Changing a minibinder against an Rrf2 family transcriptional regulator

The target is an Rrf2 family transcriptional regulator from Dictyobacter arantiisoli.

Target sequence: MPEQEDMMSIETSMGSGWFAVAVQALVVLARTEGNCSSSMIACSLKAHAVFLRRVMAQLVRSDIVEVREGRDGGYRLSRAAECITLADVYKAVHGVGALDLSPYEAHSDCTFTCRISAVMHAISNEVDEQVQITLTQHTIAQIVAKAL

Starting binder: SKKKKKKVKKTFELKDIDEKIAEEIIEDLILVLEEYLGGLTIEGPNELTSKSGRTITITYDGNKITVTISGKLDDDMLESIFKEFDEVIKYYAQ

Predicted structure:
């Protein structure tokens, strides 16, 4: 029988899992008056606060989110939700391209393998360009509006 | 809450944790501090400062991690920080 016990396998590397959490966190912030703690956001997303905080740190480094200290502190959007595209979020938290090309690296013993790697990287760049074009067309504000 | 000038210290005993795991724990503890204190600037190998003038020292001696926070600090904020520190440690215990 096919085994589905591996559904406890969680993708924690930077990539699609980080992107999904980041978008959801930004939606929470866009709908919230004031600032949110990582615990409040993580509770809404049913995510562990430690993982959420790592995602939020990348959003802060990319100036998508800012932190305010104090009694009413926590996270908030650094700019209006209509000024935050999904492309901005993707660049902030997606550390590798849309295609996993790690199997094509570190093998330099064969000229044919090196040529295959070069071809796959060129194709991956084309894919990443299309991903960026598509994601630039969608803002956090639009996601919030479509989900209402 | 009122901010008062304080120096507080929190220590975490770690068993059988190698240096790389300890570094990951320290990174996550720094992220907790950034959530409550804002961005931190590295001033030395074990020292960070916040924009508001707080000084943070984090040390690891192979058995324990010690975090010291100095400056104007709110008691409720510290309670939240230390609660989240405990959650980080528990995360790595699993």
């Amino acid at each position: 029988m096919p085994e589905q016990e591996d559904m406890m396998s969680i993708e924690t590397s930077m990539g699609s899992g980080w992107f999904a959490v980041a978008v959801q966190a930004l939606v929470v912030l866009a709908r919230t008056e004031g600032n949110c703690s990582s615990s409040m956001i993580a509770c809404s997303l049913k995510a562990h606060a430690v993982f959420l905080r790592r995602v939020m740190a990348q959003l802060v480094r990319s100036d998508i989110v800012e932190v305010r200290e104090g009694r009413d502190g926590g996270y908030r959007l650094s700019r209006a939700a209509e000024c935050i595209t999904l492309a901005d979020v993707y660049k902030a938290v997606h550390g590798v391209g849309a295609l996993d090309l790690s199997p094509y690296e570190a093998h330099s013993d064969c000229t044919f393998t090196c040529r295959i790697s070069a071809v796959m990287h060129a194709i991956s760049n084309e894919v990443d360009e299309q991903v960026q074009i598509t994601l630039t067309q969608h803002t956090i504000a639009q996601i919030v509006a479509k989900a209402l | 809450s009122k901010k008062k000038k304080k120096k507080v210290k929190k220590t975490f005993e770690l068993k059988d944790i190698d240096e790389k795991i300890a570094e990951e724990i320290i990174e996550d503890l720094i992220l907790v501090l950034e959530e409550y204190l804002g961005g931190l600037t590295i001033e030395g190998p074990n020292e960070l400062t916040s924009k508001s003038g707080r000084t943070i020292t984090i040390t690891y001696d192979g058995n324990k991690i010690t975090v010291t926070i100095s400056g104007k600090l709110d008691d409720d904020m510290l309670e939240s920080i230390f609660k989240e520190f405990d959650e980080v440690i528990k995360y790595y215990a699993q």

All structures here are computed, and every binding outcome is a prediction drawn from them, not a measurement.

Round 1 makes E35D and Y92N. Versus the starting design, the pair is predicted to bind worse. E35, on the binder's first helix, hydrogen bonds to the side chain and backbone of target S38, packs against target S38 and Y75, and forms a salt bridge with target R53. Y92, on the second helix, hydrogen bonds to target R54. The variant has no reliable placement on the target. Aspartate keeps the charge but is one carbon shorter, so it may struggle to reach all those partners, though Y92N could also contribute.

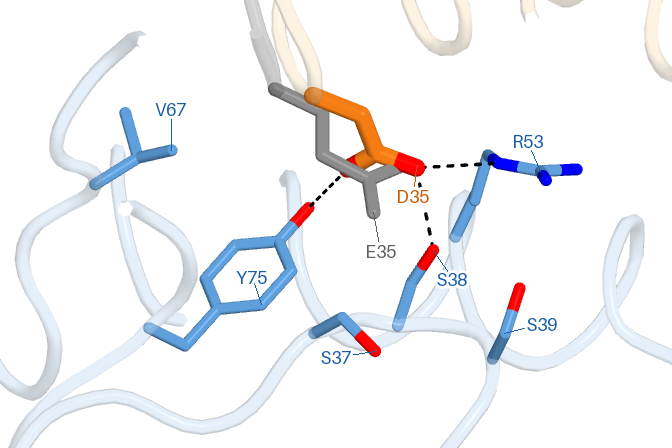
E35D near target S38, R53 and Y75, with the old side chain in gray, the new one in orange and target residues in blue. Throughout, dashed lines are the polar contacts of just the one model drawn; some don't hold up in repeat predictions, and the text doesn't count them.

Round 2 combines L31Q, E35D and R54F. Modeling says these greatly weaken the interface, and it yields no trustworthy complex. Besides shortening E35, they put a polar amide where binder L31 rests against target R53, R54 and A57. They also remove the charge that binder R54, on the fourth strand, pairs with target E69. Any of the three could be costly.

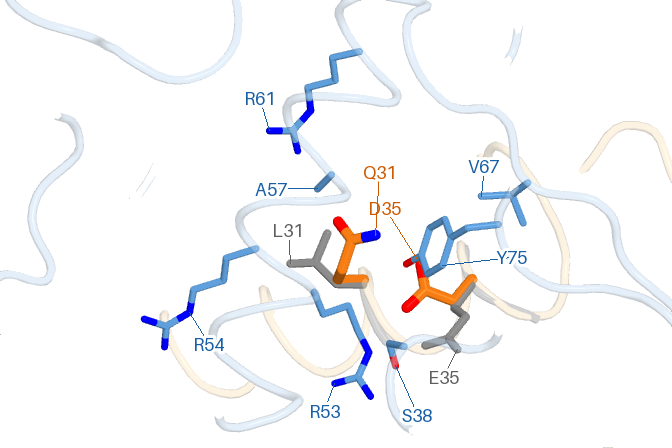
E35D and L31Q laid onto the earlier design's pose, near target S38, R53, R54, A57 and Y75.

Round 3 brings E24Q and E84N. With these installed, the binder is expected to be far superior, and it becomes the running best. Position 24, on the first helix, has no lasting contact in either form. On the second helix, E84 hydrogen bonds to target S39 and forms a salt bridge with target R53, whereas N84 hydrogen bonds to that arginine and lies against it. Binder E87 now supplies a salt bridge to it, binder M77 meets target R71, and the backbones of binder E35 and target G74 form a hydrogen bond. Less crowding of negative charge around target R53 may help, but the two changes cannot be separated.

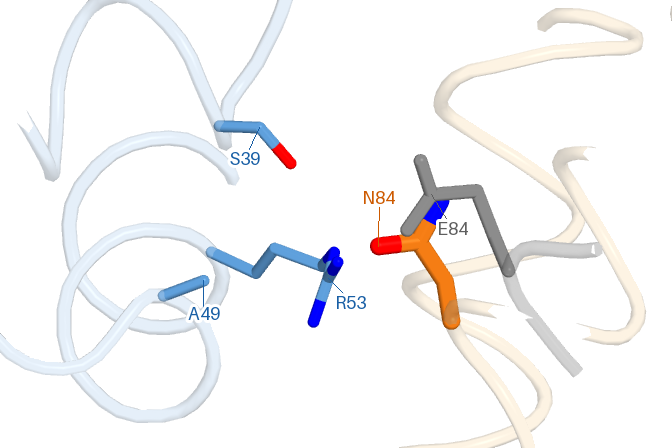
E84N beside target S39, A49 and R53.

Round 4 tries E35D and M77L. Under these changes, the computed interface becomes much weaker, with no dependable binding position. The shorter acid again disturbs the network around target S38 and R53, while branched leucine replaces the flexible second-helix methionine lying on target R71. E35D is the recurring suspect, though it is not tested alone.

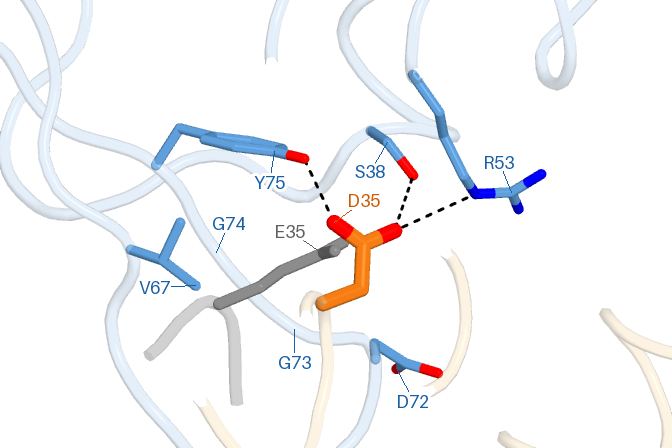
E35D among target S38, R53, G74 and Y75.

Round 5 makes D28Y and Y36F, both on the first helix. Versus the running best, the variant is predicted to bind far worse, and its placement is uncertain. Binder D28 packs on target V50 and forms a salt bridge with target R54, which a bulky, neutral tyrosine cannot reproduce. Binder Y36 lies along target R71, D72 and G73, and phenylalanine keeps its ring but drops the hydroxyl. Losing the salt bridge seems the larger chemical disruption.

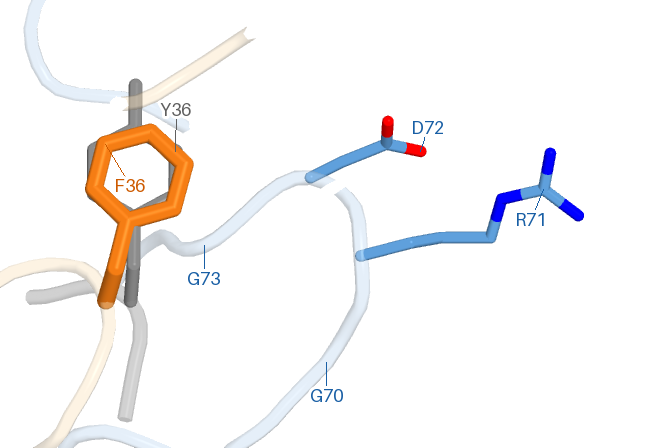
Y36F beside the target loop from G70 to G73.

Round 6 introduces K3E, M77E and E87D. Modeling says they weaken the interface. Reversing the charge of K3, near the binder's N-terminus, ends its salt bridge with target E69. E77 leaves target R71 and only grazes G70. The shortened D87 gives up its salt bridge with target R53 and merely brushes H48 and V50. Binder Y36 also slips off target R71 and D72, and the backbone bond to target G74 disappears, so the cost is probably shared.

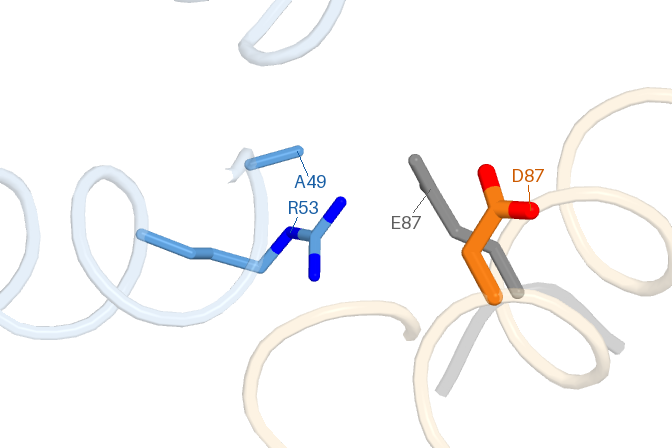
E87D near target A49 and R53.

Round 7 combines K3Y, D28E and M77H. With these installed, the binder is expected to be far inferior, and no convincing complex emerges. Tyrosine cannot replace the charge pairing of binder K3 with target E69, and histidine puts a rigid ring where methionine meets target R71. D28E preserves the charge, but the extra length may fit poorly between target V50 and R54.

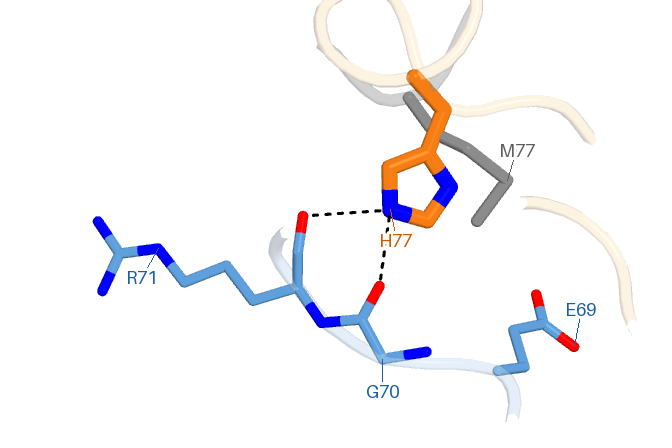
M77H near target E69, G70 and R71.

Round 8 makes E34L, M77T and Y91H. Under these changes, the predicted interface becomes much weaker. On the first helix, E34 only skims target V67, while L34 packs on target A57. T77 trades packing on target R71 for a hydrogen bond to its backbone, and binder L37 reaches target E69. However, on the second helix, the smaller H91 keeps only target V50, where tyrosine covers H48 too. Binder K3 loses its salt bridge, and binder Y36 leaves target R71. New contacts evidently need not repay lost ones.

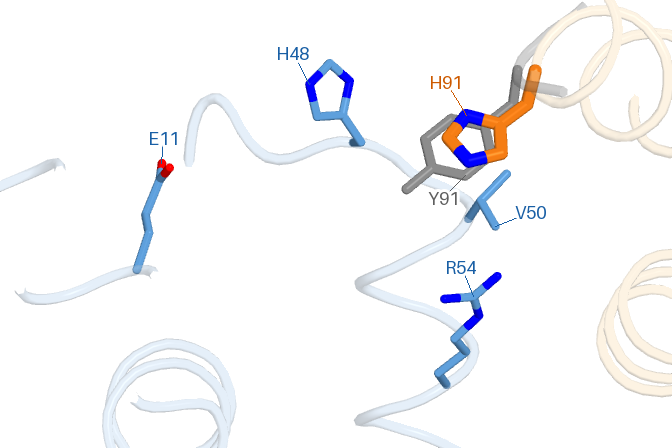
Y91H near target E11, H48, V50 and R54.

Round 9 tries K3R, M77N and V88M. Versus the running best, this set is predicted to bind worse. R3 preserves the salt bridge with target E69, the longer M88 on the second helix gains packing on target V50, and binder N84 adds a hydrogen bond to target S39. Against that, N77 only brushes target G70 and R71, binder Y36 loses target R71, and binder E87 loses its salt bridge with target R53. Looser coverage of these two arginines may explain the decline.

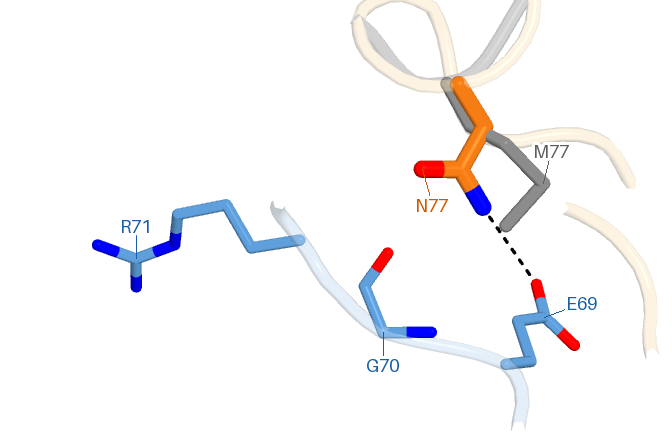
M77N near target E69, G70 and R71.

Round 10 brings Y36L, R54Q and D76E. Modeling says they greatly weaken the interface, leaving the binder without a credible position. Neutral Q54 cannot form a salt bridge with target E69. The other changes remove the ring at binder position 36 and lengthen the acid at 76, on the second helix, both of which rest on target R71. All three could affect the hold on this one target loop.

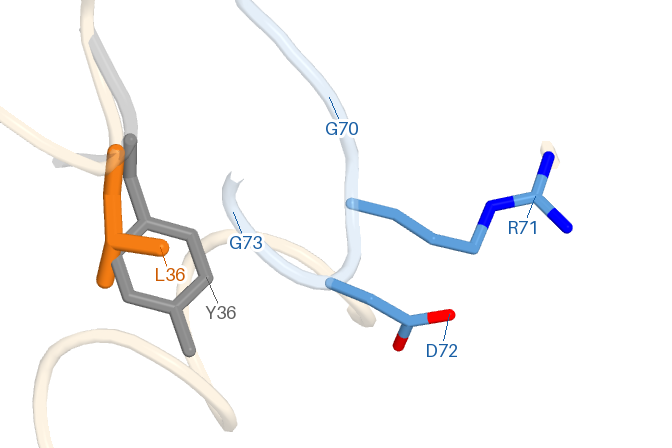
Y36L laid onto the earlier design's pose, beside target G70 to G73.

Round 11 makes L37Y, D76L and Y92N. With these installed, the binder is expected to be superior, and it becomes the running best. Y37, on the first helix, just reaches target E69, where leucine has no regular contact. L76 loses the aspartate's packing on target R71. N92 retains the hydrogen bond to target R54, and binder Q24 now packs on that arginine too. Binder Y36 leaves target R71 and D72, and the backbone bond to target G74 goes, so the contacts do not clearly explain the gain. Still, Y92N is tolerated here, which points toward E35D as the problem in round 1.

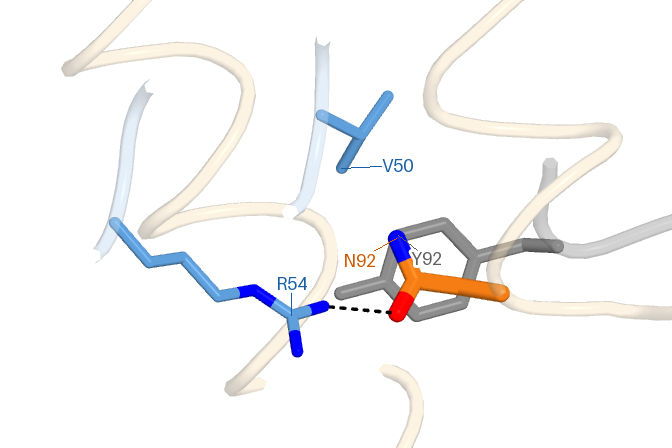
Y92N near target V50 and R54.

Round 12 tries S52K and M77V. Under these changes, the computed interface becomes neither stronger nor weaker, so neither is kept. In a binder loop, S52 hydrogen bonds to target E69, whereas K52 packs against it without forming a salt bridge. V77 only grazes target G70 and R71, while methionine in the running best packs on G70. Binder D74 and L76 settle onto target R71, and binder D28 loses its packing on target V50. Gains and losses appear to cancel.

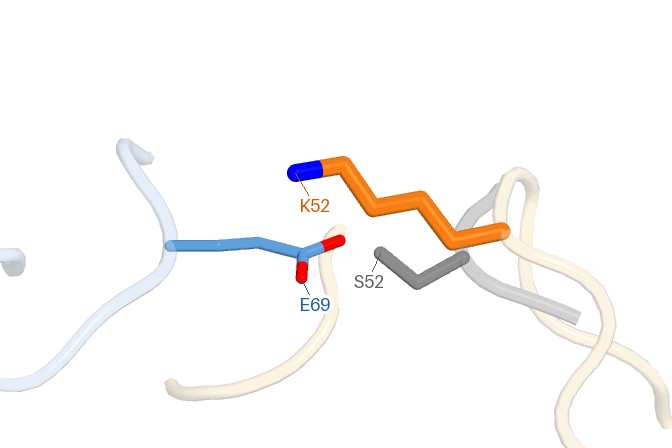
S52K beside target E69.

Round 13 combines V32S, L33A and K90E. Versus the running best, the variant is predicted to bind worse. On the first helix, S32 keeps valine's packing on target R53 and adds a hydrogen bond. Binder positions 33 and 90 have no lasting target contact before or after. New hydrogen bonds form to target E69, G70 and G74, but binder L31 comes off target R53. The arginine's long stem may prefer nonpolar neighbors, or trimming L33 may loosen the binder's own fold.

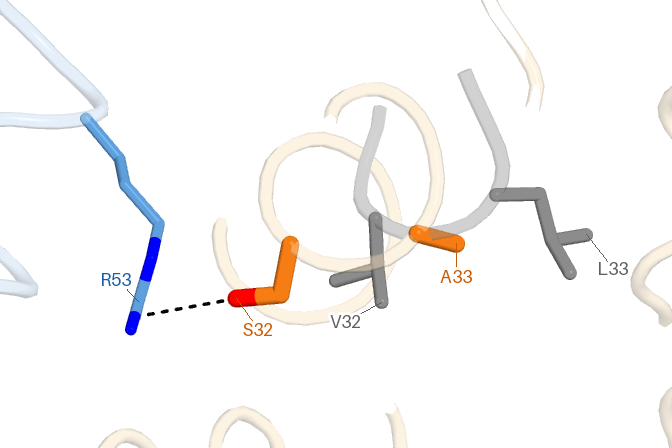
V32S and L33A, with target R53.

Round 14 makes I17A, E23K and M77V. Modeling says they strengthen the interface, and this becomes the running best. Neither binder position 17, in a loop, nor 23, on the first helix, holds a target contact in either form. As in round 12, V77 gives up packing on target G70 while binder D74 and L76 move onto target R71. That repeat suggests the smaller valine lets its neighbors approach, although the other changes may contribute indirectly.

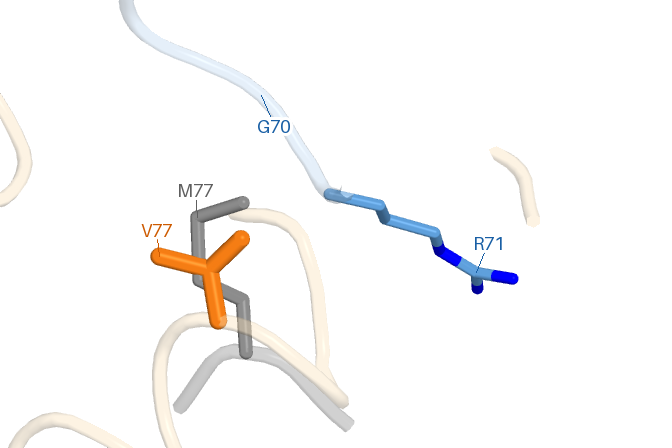
M77V near target G70 and R71.

Round 15 introduces E35I and L76M. With these installed, the binder is expected to be far inferior. I35 packs on target R53, G73 and Y75, but a hydrocarbon can supply neither the hydrogen bonds to target S38 nor the salt bridge with R53. M76 barely reaches target R71, which binder D74 also leaves. Binder Y36 gains packing on target D72, apparently too little to compensate.

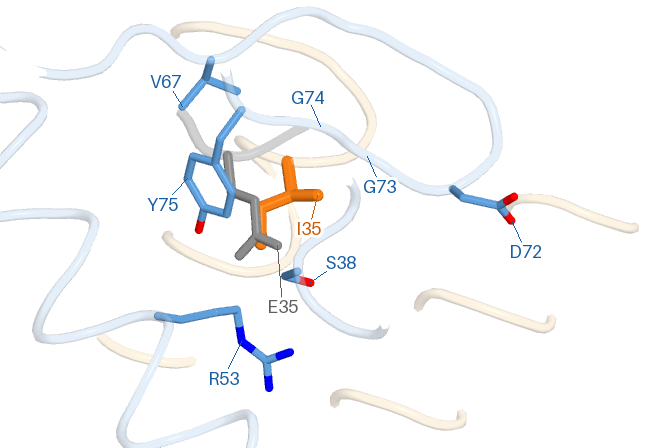
E35I among target S38, R53, G73 and Y75.

Round 16 brings Q24V, V32E and R54K. Under these changes, the predicted interface becomes weaker. Binder K54 keeps the salt bridge with target E69, and binder Y37 packs there too. E32 keeps its packing on target R53 and adds a salt bridge. But the shorter V24 nearly loses target R54, and binder Y91 loses a hydrogen bond to target E11. As in round 13, a polar residue at 32 coincides with binder L31 leaving target R53, suggesting that valine supports a nonpolar patch.

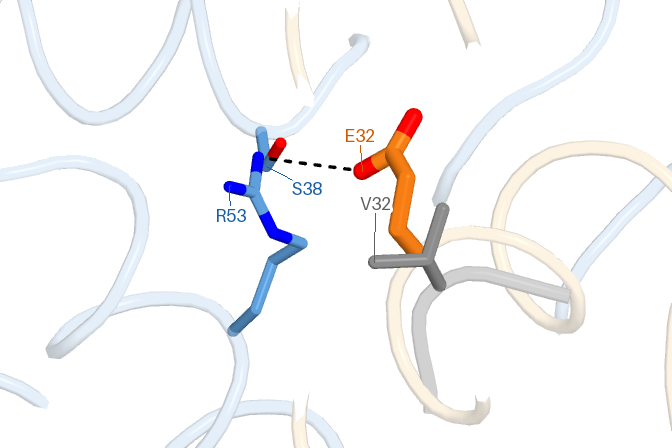
V32E near target S38 and R53.

Round 17 makes E35G, Y36N and R54G. Versus the running best, the variant is predicted to bind far worse, with no reliable docked arrangement. The glycines erase the side chains that engage target S38, R53, Y75 and E69, and may destabilize the binder's helix and strand. Binder Y36 now only skims target E69, so its replacement probably matters less at the interface.

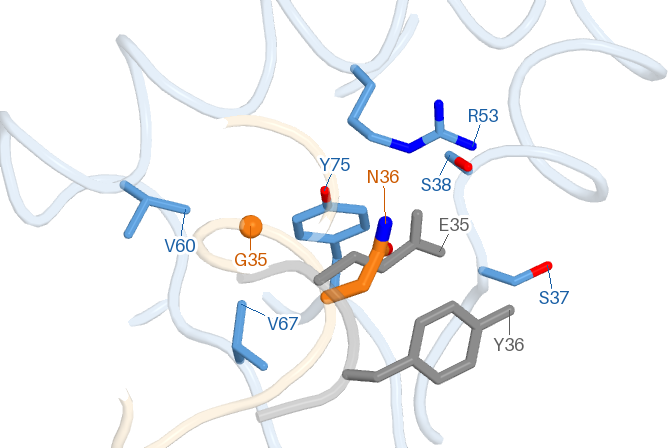
E35G and Y36N laid onto the earlier design's pose, near target S38, R53 and Y75.

Round 18 combines S1A, E35D and R54V. Modeling says they weaken the interface. The binder's first residue stays free of the target. D35 keeps the salt bridge with target R53 and hydrogen bonds to target S38 and Y75, but lacks glutamate's packing and its bond to the S38 backbone. Binder V54 loses target E69, and although binder Y37 gains packing there, binder D74 stops packing on target R71. Aspartate thus seems only a partial substitute, with R54V possibly sharing the cost.

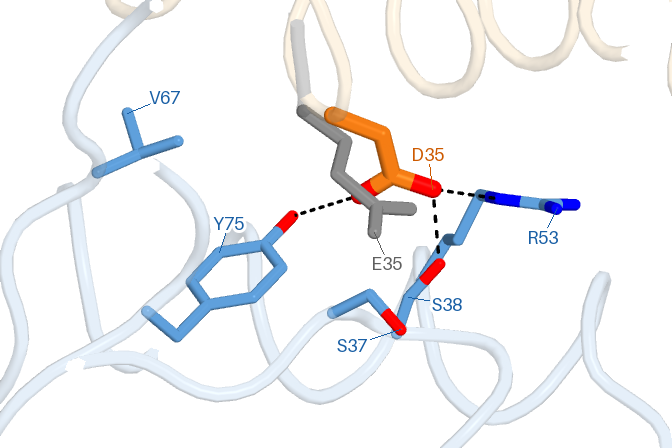
E35D among target S37, S38, R53, V67 and Y75.

The overall best is the round 14 design, carrying I17A, E23K, E24Q, L37Y, D76L, M77V, E84N and Y92N. It is predicted to bind far better than the start, with a confidently modeled interface.

Final binder: SKKKKKKVKKTFELKDADEKIAKQIIEDLILVLEEYYGGLTIEGPNELTSKSGRTITITYDGNKITVTISGKLDDLVLESIFKNFDEVIKYNAQ

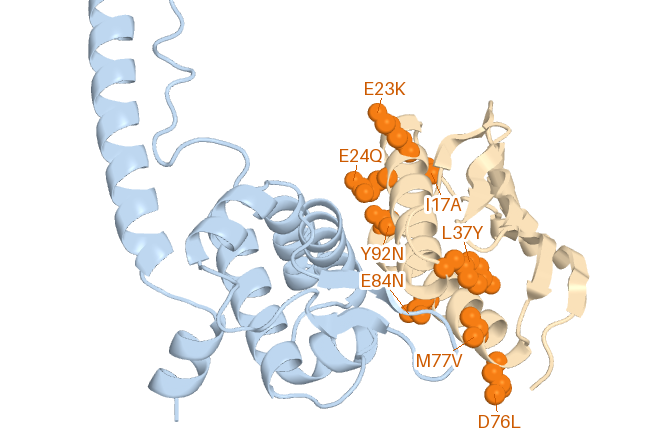
The whole final complex, with the target in pale blue, the binder in pale orange and side chains that differ from the start as orange spheres.

Since the changes come in groups, the lessons are inferences. The predictions most consistently favor glutamate at binder position 35, with the length and charge to engage target S38, R53 and Y75 together. They favor nonpolar L31 and V32 against target R53, with a neutral amide at binder 84 alongside. Target R54 is served by the binder's short acid D28 and amides Q24 and N92, while the ring of binder Y91 covers target M8, H48 and V50 and hydrogen bonds to E11. Target E69 pairs with a positive side chain at binder 54 and a hydrogen bond from binder S52. Target R71 is held by binder D74 and L76, with a small valine next door at 77.

The predictions disfavor shortening or neutralizing binder E35, enlarging D28, making 31 or 32 polar, shrinking Y91 and removing the charge at binder 54. An added hydrogen bond or salt bridge appears to offer little when it comes at the expense of existing packing.